# Nanobody variants against a putative pterin-4-alpha-carbinolamine dehydratase

The target is a putative pterin-4-alpha-carbinolamine dehydratase from Pseudomonadota.

Target sequence: MTDLIHQSCKPLASGTPALPDSNITTLLQQLHDDWSVQQQPPELLRSFRFKNYYQTMAFVNALAWIAHQEDHHPELEVSYNRCVVHFSTHSIGGISENDFICAAKTDALLATPTEQVKTES

Starting nanobody, numbered sequentially along the chain: QVQLQESGGGLVQAGGSLRLSCAASGFTVSYYKMGWYRQAPGKEREFVAAIRPNGKTEYADSVKGRFTISRDNAKNTVYLQMNSLKPEDTAVYYCAAEEIRVYGDYLYWGQGTQVTVSS

A model of the two together, with the target as the first chain:
Amino acid sequence: MTDLIHQSCKPLASGTPALPDSNITTLLQQLHDDWSVQQQPPELLRSFRFKNYYQTMAFVNALAWIAHQEDHHPELEVSYNRCVVHFSTHSIGGISENDFICAAKTDALLATPTEQVKTES
Amino acid sequence: QVQLQESGGGLVQAGGSLRLSCAASGFTVSYYKMGWYRQAPGKEREFVAAIRPNGKTEYADSVKGRFTISRDNAKNTVYLQMNSLKPEDTAVYYCAAEEIRVYGDYLYWGQGTQVTVSS
């Protein structure tokens, strides 16, 4: 099992089912403590708080770059010092592994750069 | 309909134990931050314990080491095991589910269950 942050979002085949509840619960353990799931509509979401609007929008732009690279885009609710990030996969009507991959990469935007990356040969 | 129903409260002697249950319907408890709060007469409602979707738990300093929050996802139920109870733990205990909002989080509340600890 590879860390979510080291995976890339993949195109999903037609008819791919949304992740079942047990998989969602397991994958949540790999994310920051603040992620939760909304059920109607099914979304993975986290609220981010910042000092000011500048820092909020800097985060939003960094996240937009990740979404562009992964070709998988969140819905965002942005205010002066907060951003709620909503990941879902509309083509399957639910939450996919791509949502978790992008959530983990979003978490990494705020992690310290000294966090040890596992060794790969 | 989101509903939270607490049970397991009652009268207990100091040093005793109680286990509170919070049965949820209309949503999945493992998807939300679930918490226990309490309110003594004449006081504001205060945080007791929480369990996050990822399983991480938090406790108020006044209950650390004595109270344990847990959940049973198959039963869609959250528990609060209360040990070494003290008279100051006397309160109505509320289960809550936290919904994220951009301007602050919202808490859905249960009806509460009375816990009375006699000396």

All structures and effects on binding are computed predictions, not measurements.

## CDR2 and the target loop around D33

The first variant carries N54R, at a CDR2 asparagine that lies against target D33 and hydrogen bonds to it. Introduced into the reference (the best design so far, here the starting nanobody), the mutation produces a predicted loss in binding and is not kept. The variant cannot be placed reliably on the target, so its contacts are unknown. A positive charge might be expected to suit D33, but the site may depend more on the fit of a short amide.

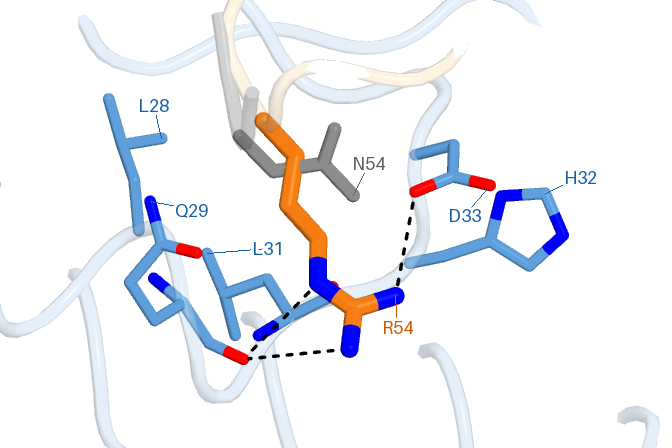
N54R beside target Q29, L31 and D33, with the old side chain in gray, the new one in orange and target residues in blue. Dashes in these pictures mark polar contacts in a single prediction; a bond that most other predictions lack is treated as absent in the text.

R52K and K56R exchange the basic residues of CDR2. Both original side chains rest against target D33, with binder R52 forming a salt bridge to target D34 and binder K56 to D33. Relative to the reference, the pair gives an equivalent predicted binder and is not adopted. Both new side chains form salt bridges with D33. Binder R56 and N54 gain hydrogen bonds to the backbone of target L31, while binder Y103 loses contact with target S79. The acidic loop appears to accept either arrangement of charges.

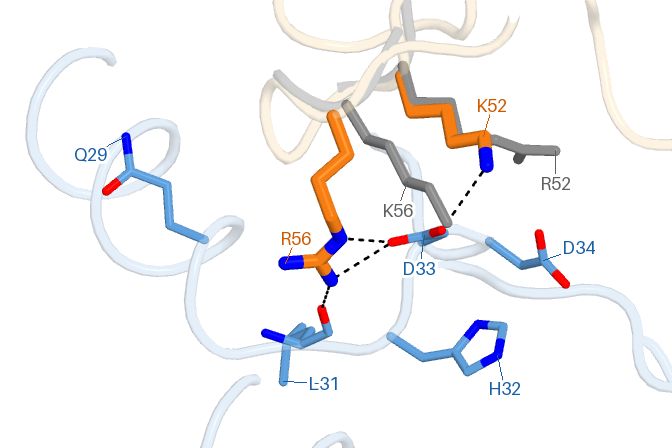
R52K and K56R with target L31, D33 and D34.

P53S and K56N replace a proline that sits against target S36 and the lysine paired with target D33. The prediction for this combination is probably a worse binder, and the reference stands. No dependable binding geometry emerges. Serine may loosen the CDR2 turn and asparagine cannot form the salt bridge, but their effects cannot be separated.

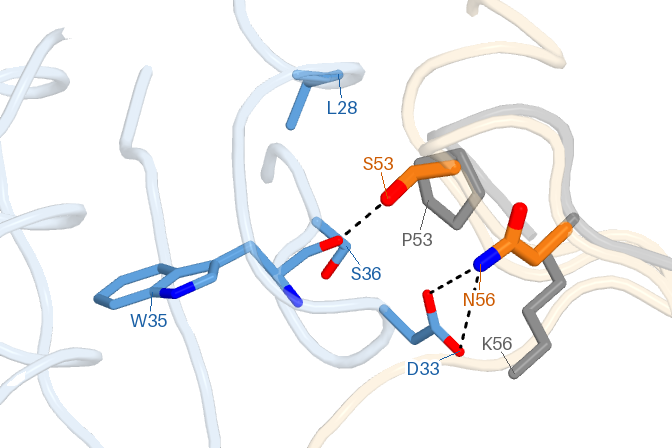
P53S and K56N with target L28, D33, W35 and S36.

N54D alters the amide bonded to target D33, and the accompanying Y103L replaces a CDR3 tyrosine that touches target S79. In this variant, the binder's modelled hold on the target is much weaker, and both mutations are dropped. The structure of the complex is uncertain. Repulsion between the new aspartate and D33 is plausible, although loss of the aromatic ring may also contribute.

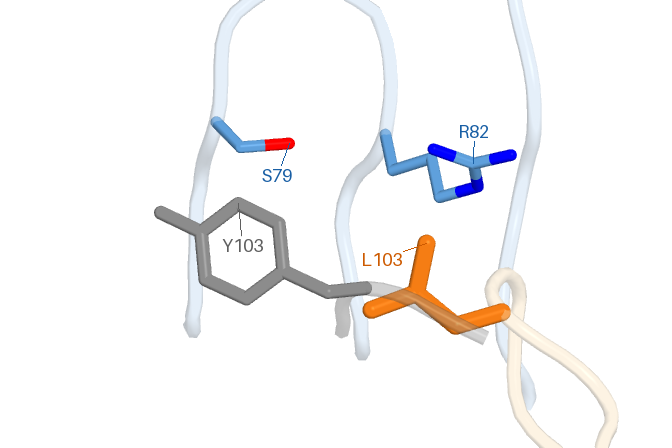
Y103L near target S79 and R82, with the variant laid onto the reference pose.

## Positions across CDR1, CDR2 and CDR3

T28I changes a CDR1 threonine that hydrogen bonds to target Q39 through both side chain and backbone. Introduced into the reference, it produces a predicted gain in binding and is carried forward. Binder I28 keeps the backbone bond and now lies against target D21 and Q39, while binder N54 gains a hydrogen bond to the backbone of target L31. Covering the carbon portions of these polar target side chains seems to be worth more than the bond made by the threonine hydroxyl.

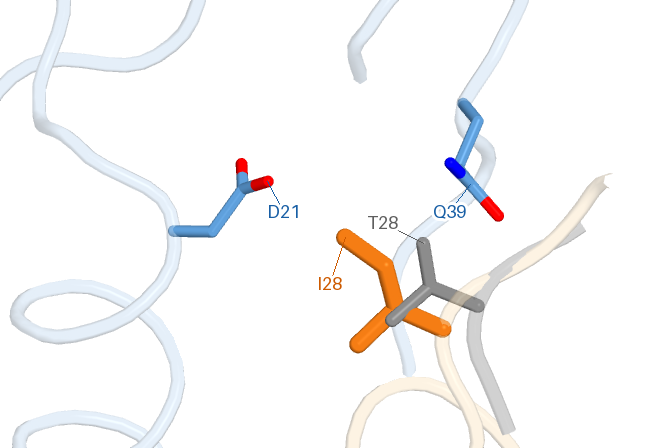
T28I with target D21 and Q39.

N54Y puts an aromatic ring in place of the CDR2 asparagine, which now contacts target Q29 and D33 and hydrogen bonds to D33 and the target L31 backbone. Relative to the T28I reference, it makes the nanobody a far poorer predicted binder and is discarded. The variant has no well-defined position on the target. Tyrosine is probably too large to reproduce the close polar contacts of asparagine.

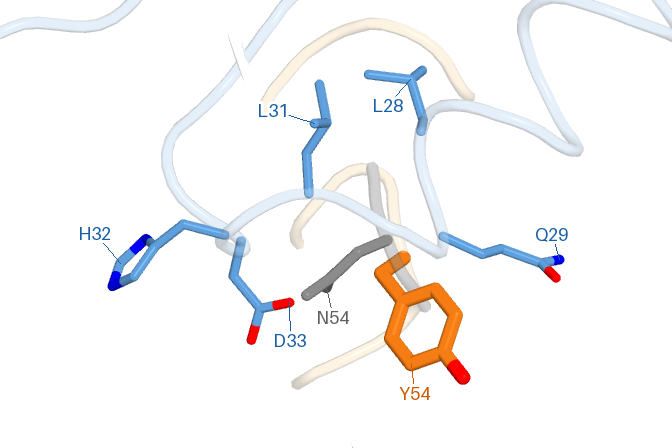
N54Y with target L28, Q29, L31 and D33.

D105N removes a negative charge from a CDR3 position that has no consistent contact with the target. The computed result is probably a better binder, and D105N joins T28I in the reference. N105 makes no consistent contact either, and binder N54 stops packing against target D33 while keeping its hydrogen bond. The contacts do not explain the gain, though less negative charge may help near a site bearing several acidic residues.

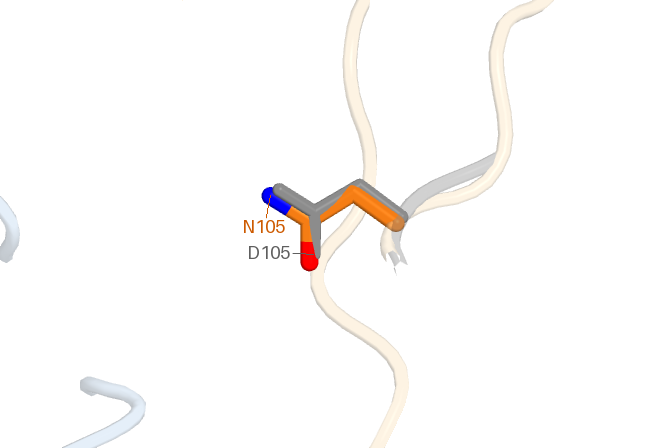
D105N, with no target residue close enough to be drawn.

N54V replaces the asparagine bonded to target L31 and D33, while I100H replaces a CDR3 isoleucine lying on target strand residues L45, R46 and V84. With both mutations, the binder's predicted hold is much weaker, and neither is retained. The new contacts cannot be assigned with confidence. Valine has no side-chain hydrogen bonding, and histidine brings polarity to a largely nonpolar contact, so either could be responsible.

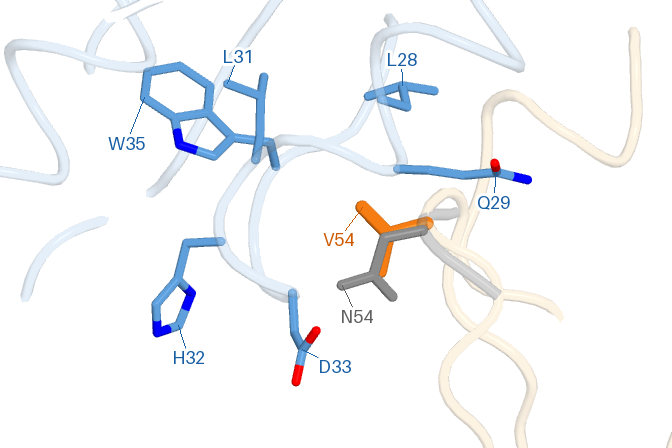
N54V with target Q29, L31, D33 and W35.

Y31K is combined with N54D. Binder Y31 lies against target D21, I24, V37 and Q39, hydrogen bonds to D21 and pairs backbone to backbone with V37, while binder N54 bonds to target L31 and D33. Introduced into the reference, the pair produces a large predicted loss in binding and is set aside. No reliable complex is obtained. Lysine lacks the broad face of tyrosine, and aspartate cannot donate a side-chain hydrogen bond as asparagine does, so both parts of the interface may suffer.

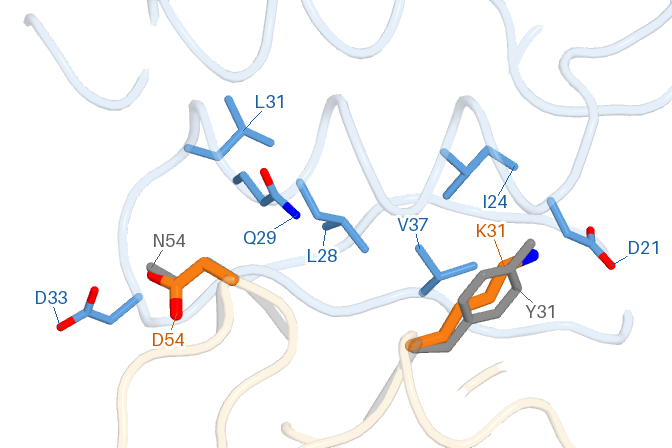
Y31K and N54D laid onto the reference pose, with target D21, I24, L31, D33 and V37.

## The CDR2 turn and the edge of CDR1

P53M changes only the CDR2 proline, which in the current reference rests on target L28 and S36. The mutation makes the nanobody a much poorer binder in the prediction, and proline stays. Where the methionine would sit is unclear. As with the serine tried earlier, the loop loses a ring that restricts its backbone, which may be what aligns the neighbouring side chains with target D33.

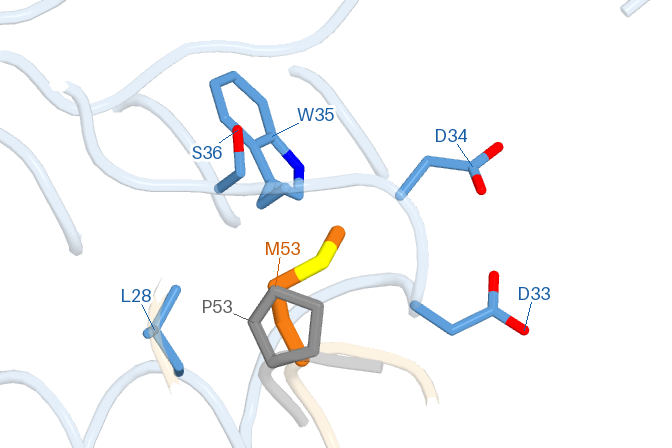
P53M with target L28, D33, W35 and S36.

Y32F removes the hydroxyl from a CDR1 tyrosine that only grazes target V37, Q38 and Q39, and N54L removes the amide bonded to target L31 and D33. The modelled result is probably a far worse binder, so the reference is unchanged. The variant's placement is unresolved. Leucine is close to asparagine in size but cannot make its hydrogen bonds, which fits the earlier results at position 54, although an effect of Y32F cannot be excluded.

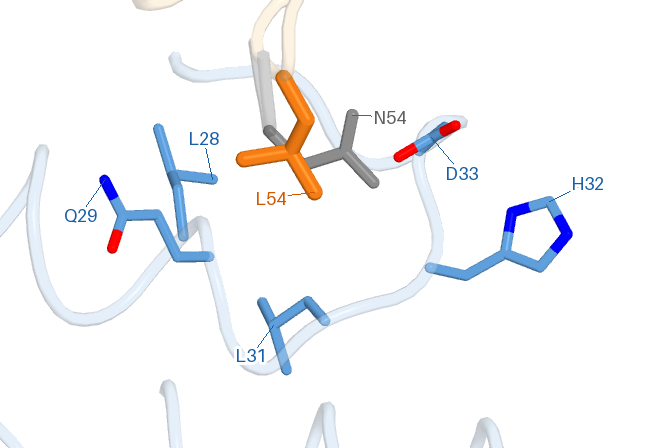
N54L with target Q29, L31, H32 and D33.

N54I on its own places a branched hydrocarbon where asparagine touches target Q29 and bonds to target L31 and D33. In this variant, the expected hold on the target is much weaker, and N54 is retained. There is again no trustworthy structure from which to read contacts. Arginine, tyrosine and isoleucine are each unfavorable as single mutations, suggesting that this position needs both the compact shape and the hydrogen bonding of asparagine.

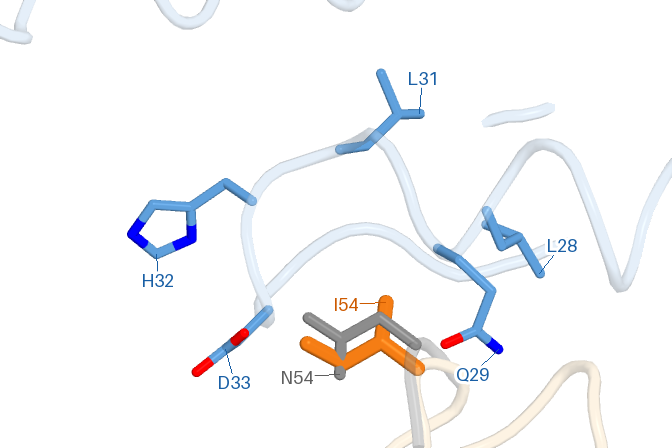
N54I with target L28, Q29, L31 and D33.

## CDR3 and the target strands

V102P replaces a CDR3 valine in contact with target V84. Introduced into the reference, it produces no net change in predicted binding and is not carried forward. The proline lies against target E77 instead, and its backbone hydrogen bonds to target R82. These contacts may roughly compensate for the one given up.

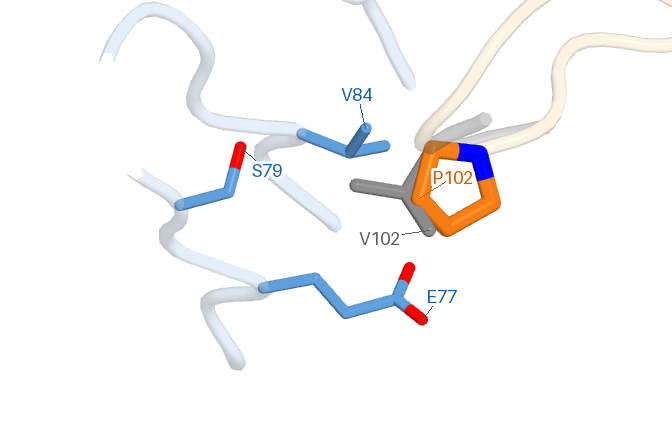
V102P with target E77, S79 and V84.

I100S shortens the side chain that covers target L45, R46 and V84 and gives it a hydroxyl. Relative to the reference, it yields a poorer predicted binder, and isoleucine is kept. Serine only brushes target S47, although binder N54 regains its packing against target D33. The likely cost is the loss of nonpolar contact with the strands, which a small polar residue cannot supply.

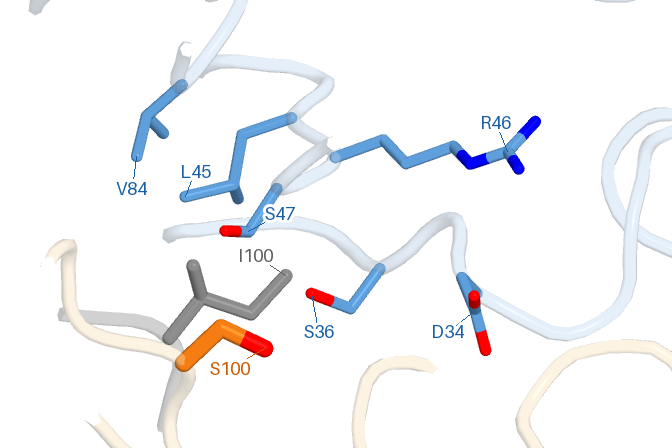
I100S with target L45, R46, S47 and V84.

## Contacts around target D21, D33 and E77

Y31D replaces the CDR1 tyrosine that spans target D21, I24, V37 and Q39 and hydrogen bonds to D21. The prediction is probably a far worse binder, and the mutation is rejected. The variant finds no convincing orientation on the target. Aspartate could repel D21, but the variant containing Y31K also fared badly, so loss of the aromatic surface is an explanation that would fit both.

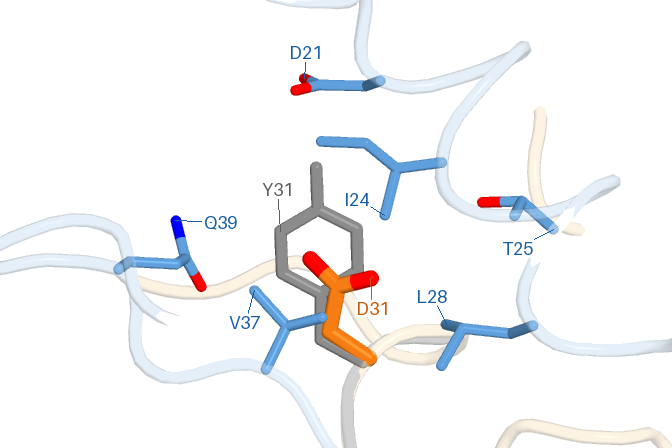
Y31D laid onto the reference pose, with target D21, I24, V37 and Q39.

R52H changes the CDR2 arginine that lies along target D33 and forms a salt bridge with target D34. In this variant, the binder's computed hold is stronger, and R52H enters the reference. Histidine stays against D33 and hydrogen bonds to its backbone. The D34 salt bridge disappears, as does the contact of binder I100 with target V84. A compact ring bonded to the main chain may suit this loop better than a long, flexible, charged side chain.

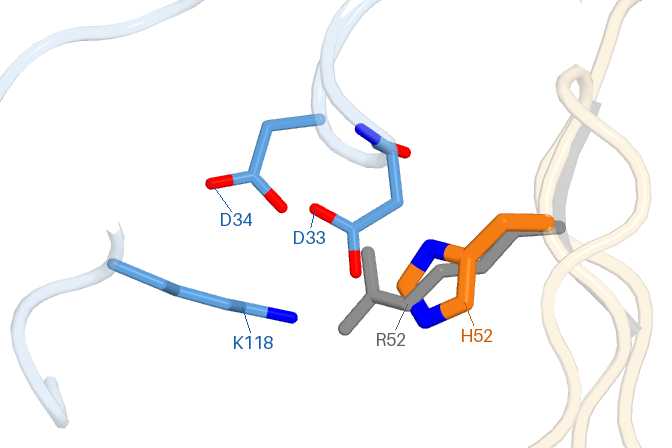
R52H with target D33, D34 and K118.

Y32K and V102T alter CDR1 and CDR3 together. In the updated reference, binder Y32 hydrogen bonds to target Q39 and binder V102 rests against target E77. Introduced together, the mutations produce a predicted gain in binding, and both are kept. K32 loses the Q39 bond and only skims target S36 and V37, whereas T102 keeps the E77 contact and adds a hydrogen bond to it. Threonine has the shape of valine with a hydroxyl suited to a carboxylate, and lysine may complement the acidic site from a distance, but neither can be credited alone.

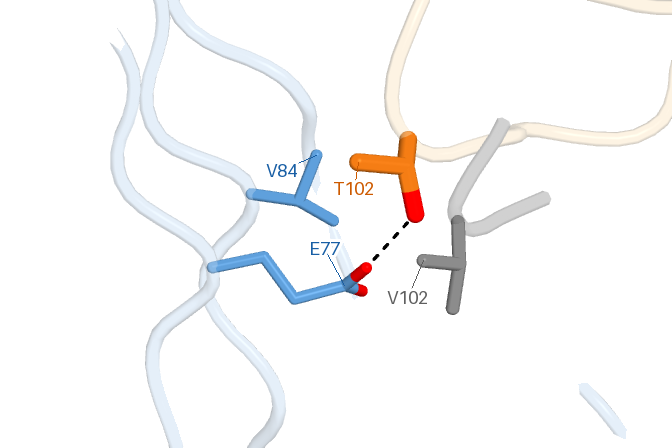
V102T with target E77 and V84.

## The whole interface

The best design carries T28I, Y32K, R52H, V102T and D105N. Its predicted binding is far better than that of the starting nanobody, and its interface is modelled with confidence.

Best design: QVQLQESGGGLVQAGGSLRLSCAASGFIVSYKKMGWYRQAPGKEREFVAAIHPNGKTEYADSVKGRFTISRDNAKNTVYLQMNSLKPEDTAVYYCAAEEIRTYGNYLYWGQGTQVTVSS

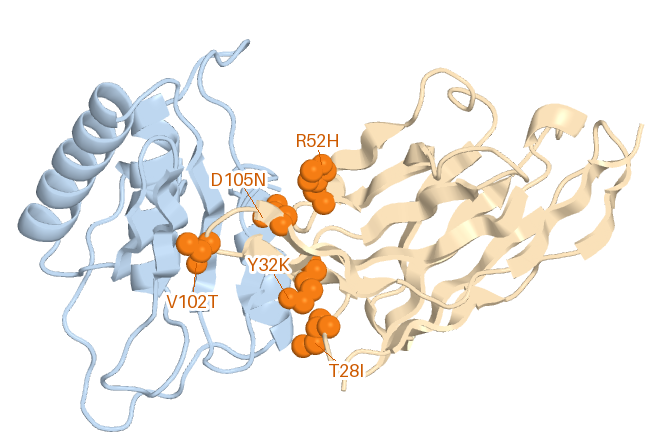
The final complex, with the target in pale blue, the binder in pale orange and side chains that differ from the start as orange spheres.

In CDR1, the predictions favor broad side-chain packing supported by hydrogen bonds. Binder Y31 covers target D21, I24, V37 and Q39, and isoleucine is preferred to threonine at position 28, where it extends the contact with D21 and Q39. Binder S30 hydrogen bonds to target T25, although no variant tests its contribution.

In CDR2, they favor compact residues fitted closely to the target loop around D33. Binder H52 bonds to the D33 backbone, P53 rests on target L28 and S36, and N54 bonds to the target L31 backbone while touching Q29 and D33. Position 56 supplies a salt bridge to D33, with arginine tolerated alongside R52K. Binder E58 leaves a negative charge close to D33, and its effect is untested.

In CDR3, they favor a hydrophobic side chain such as isoleucine at position 100, over target L45, R46 and V84. Position 102 is more permissive, accepting valine, proline or, alongside Y32K, a threonine that bonds to target E77. Neutral asparagine is preferred to aspartate at position 105.

The predictions argue against replacing binder N54 or P53, exchanging the Y31 ring for a charged side chain, or making position 100 small and polar. Every variant that adds an aspartate near target D21 or D33 fares much worse, yet positive charge does not appear to substitute for a close fit and well-placed hydrogen bonds.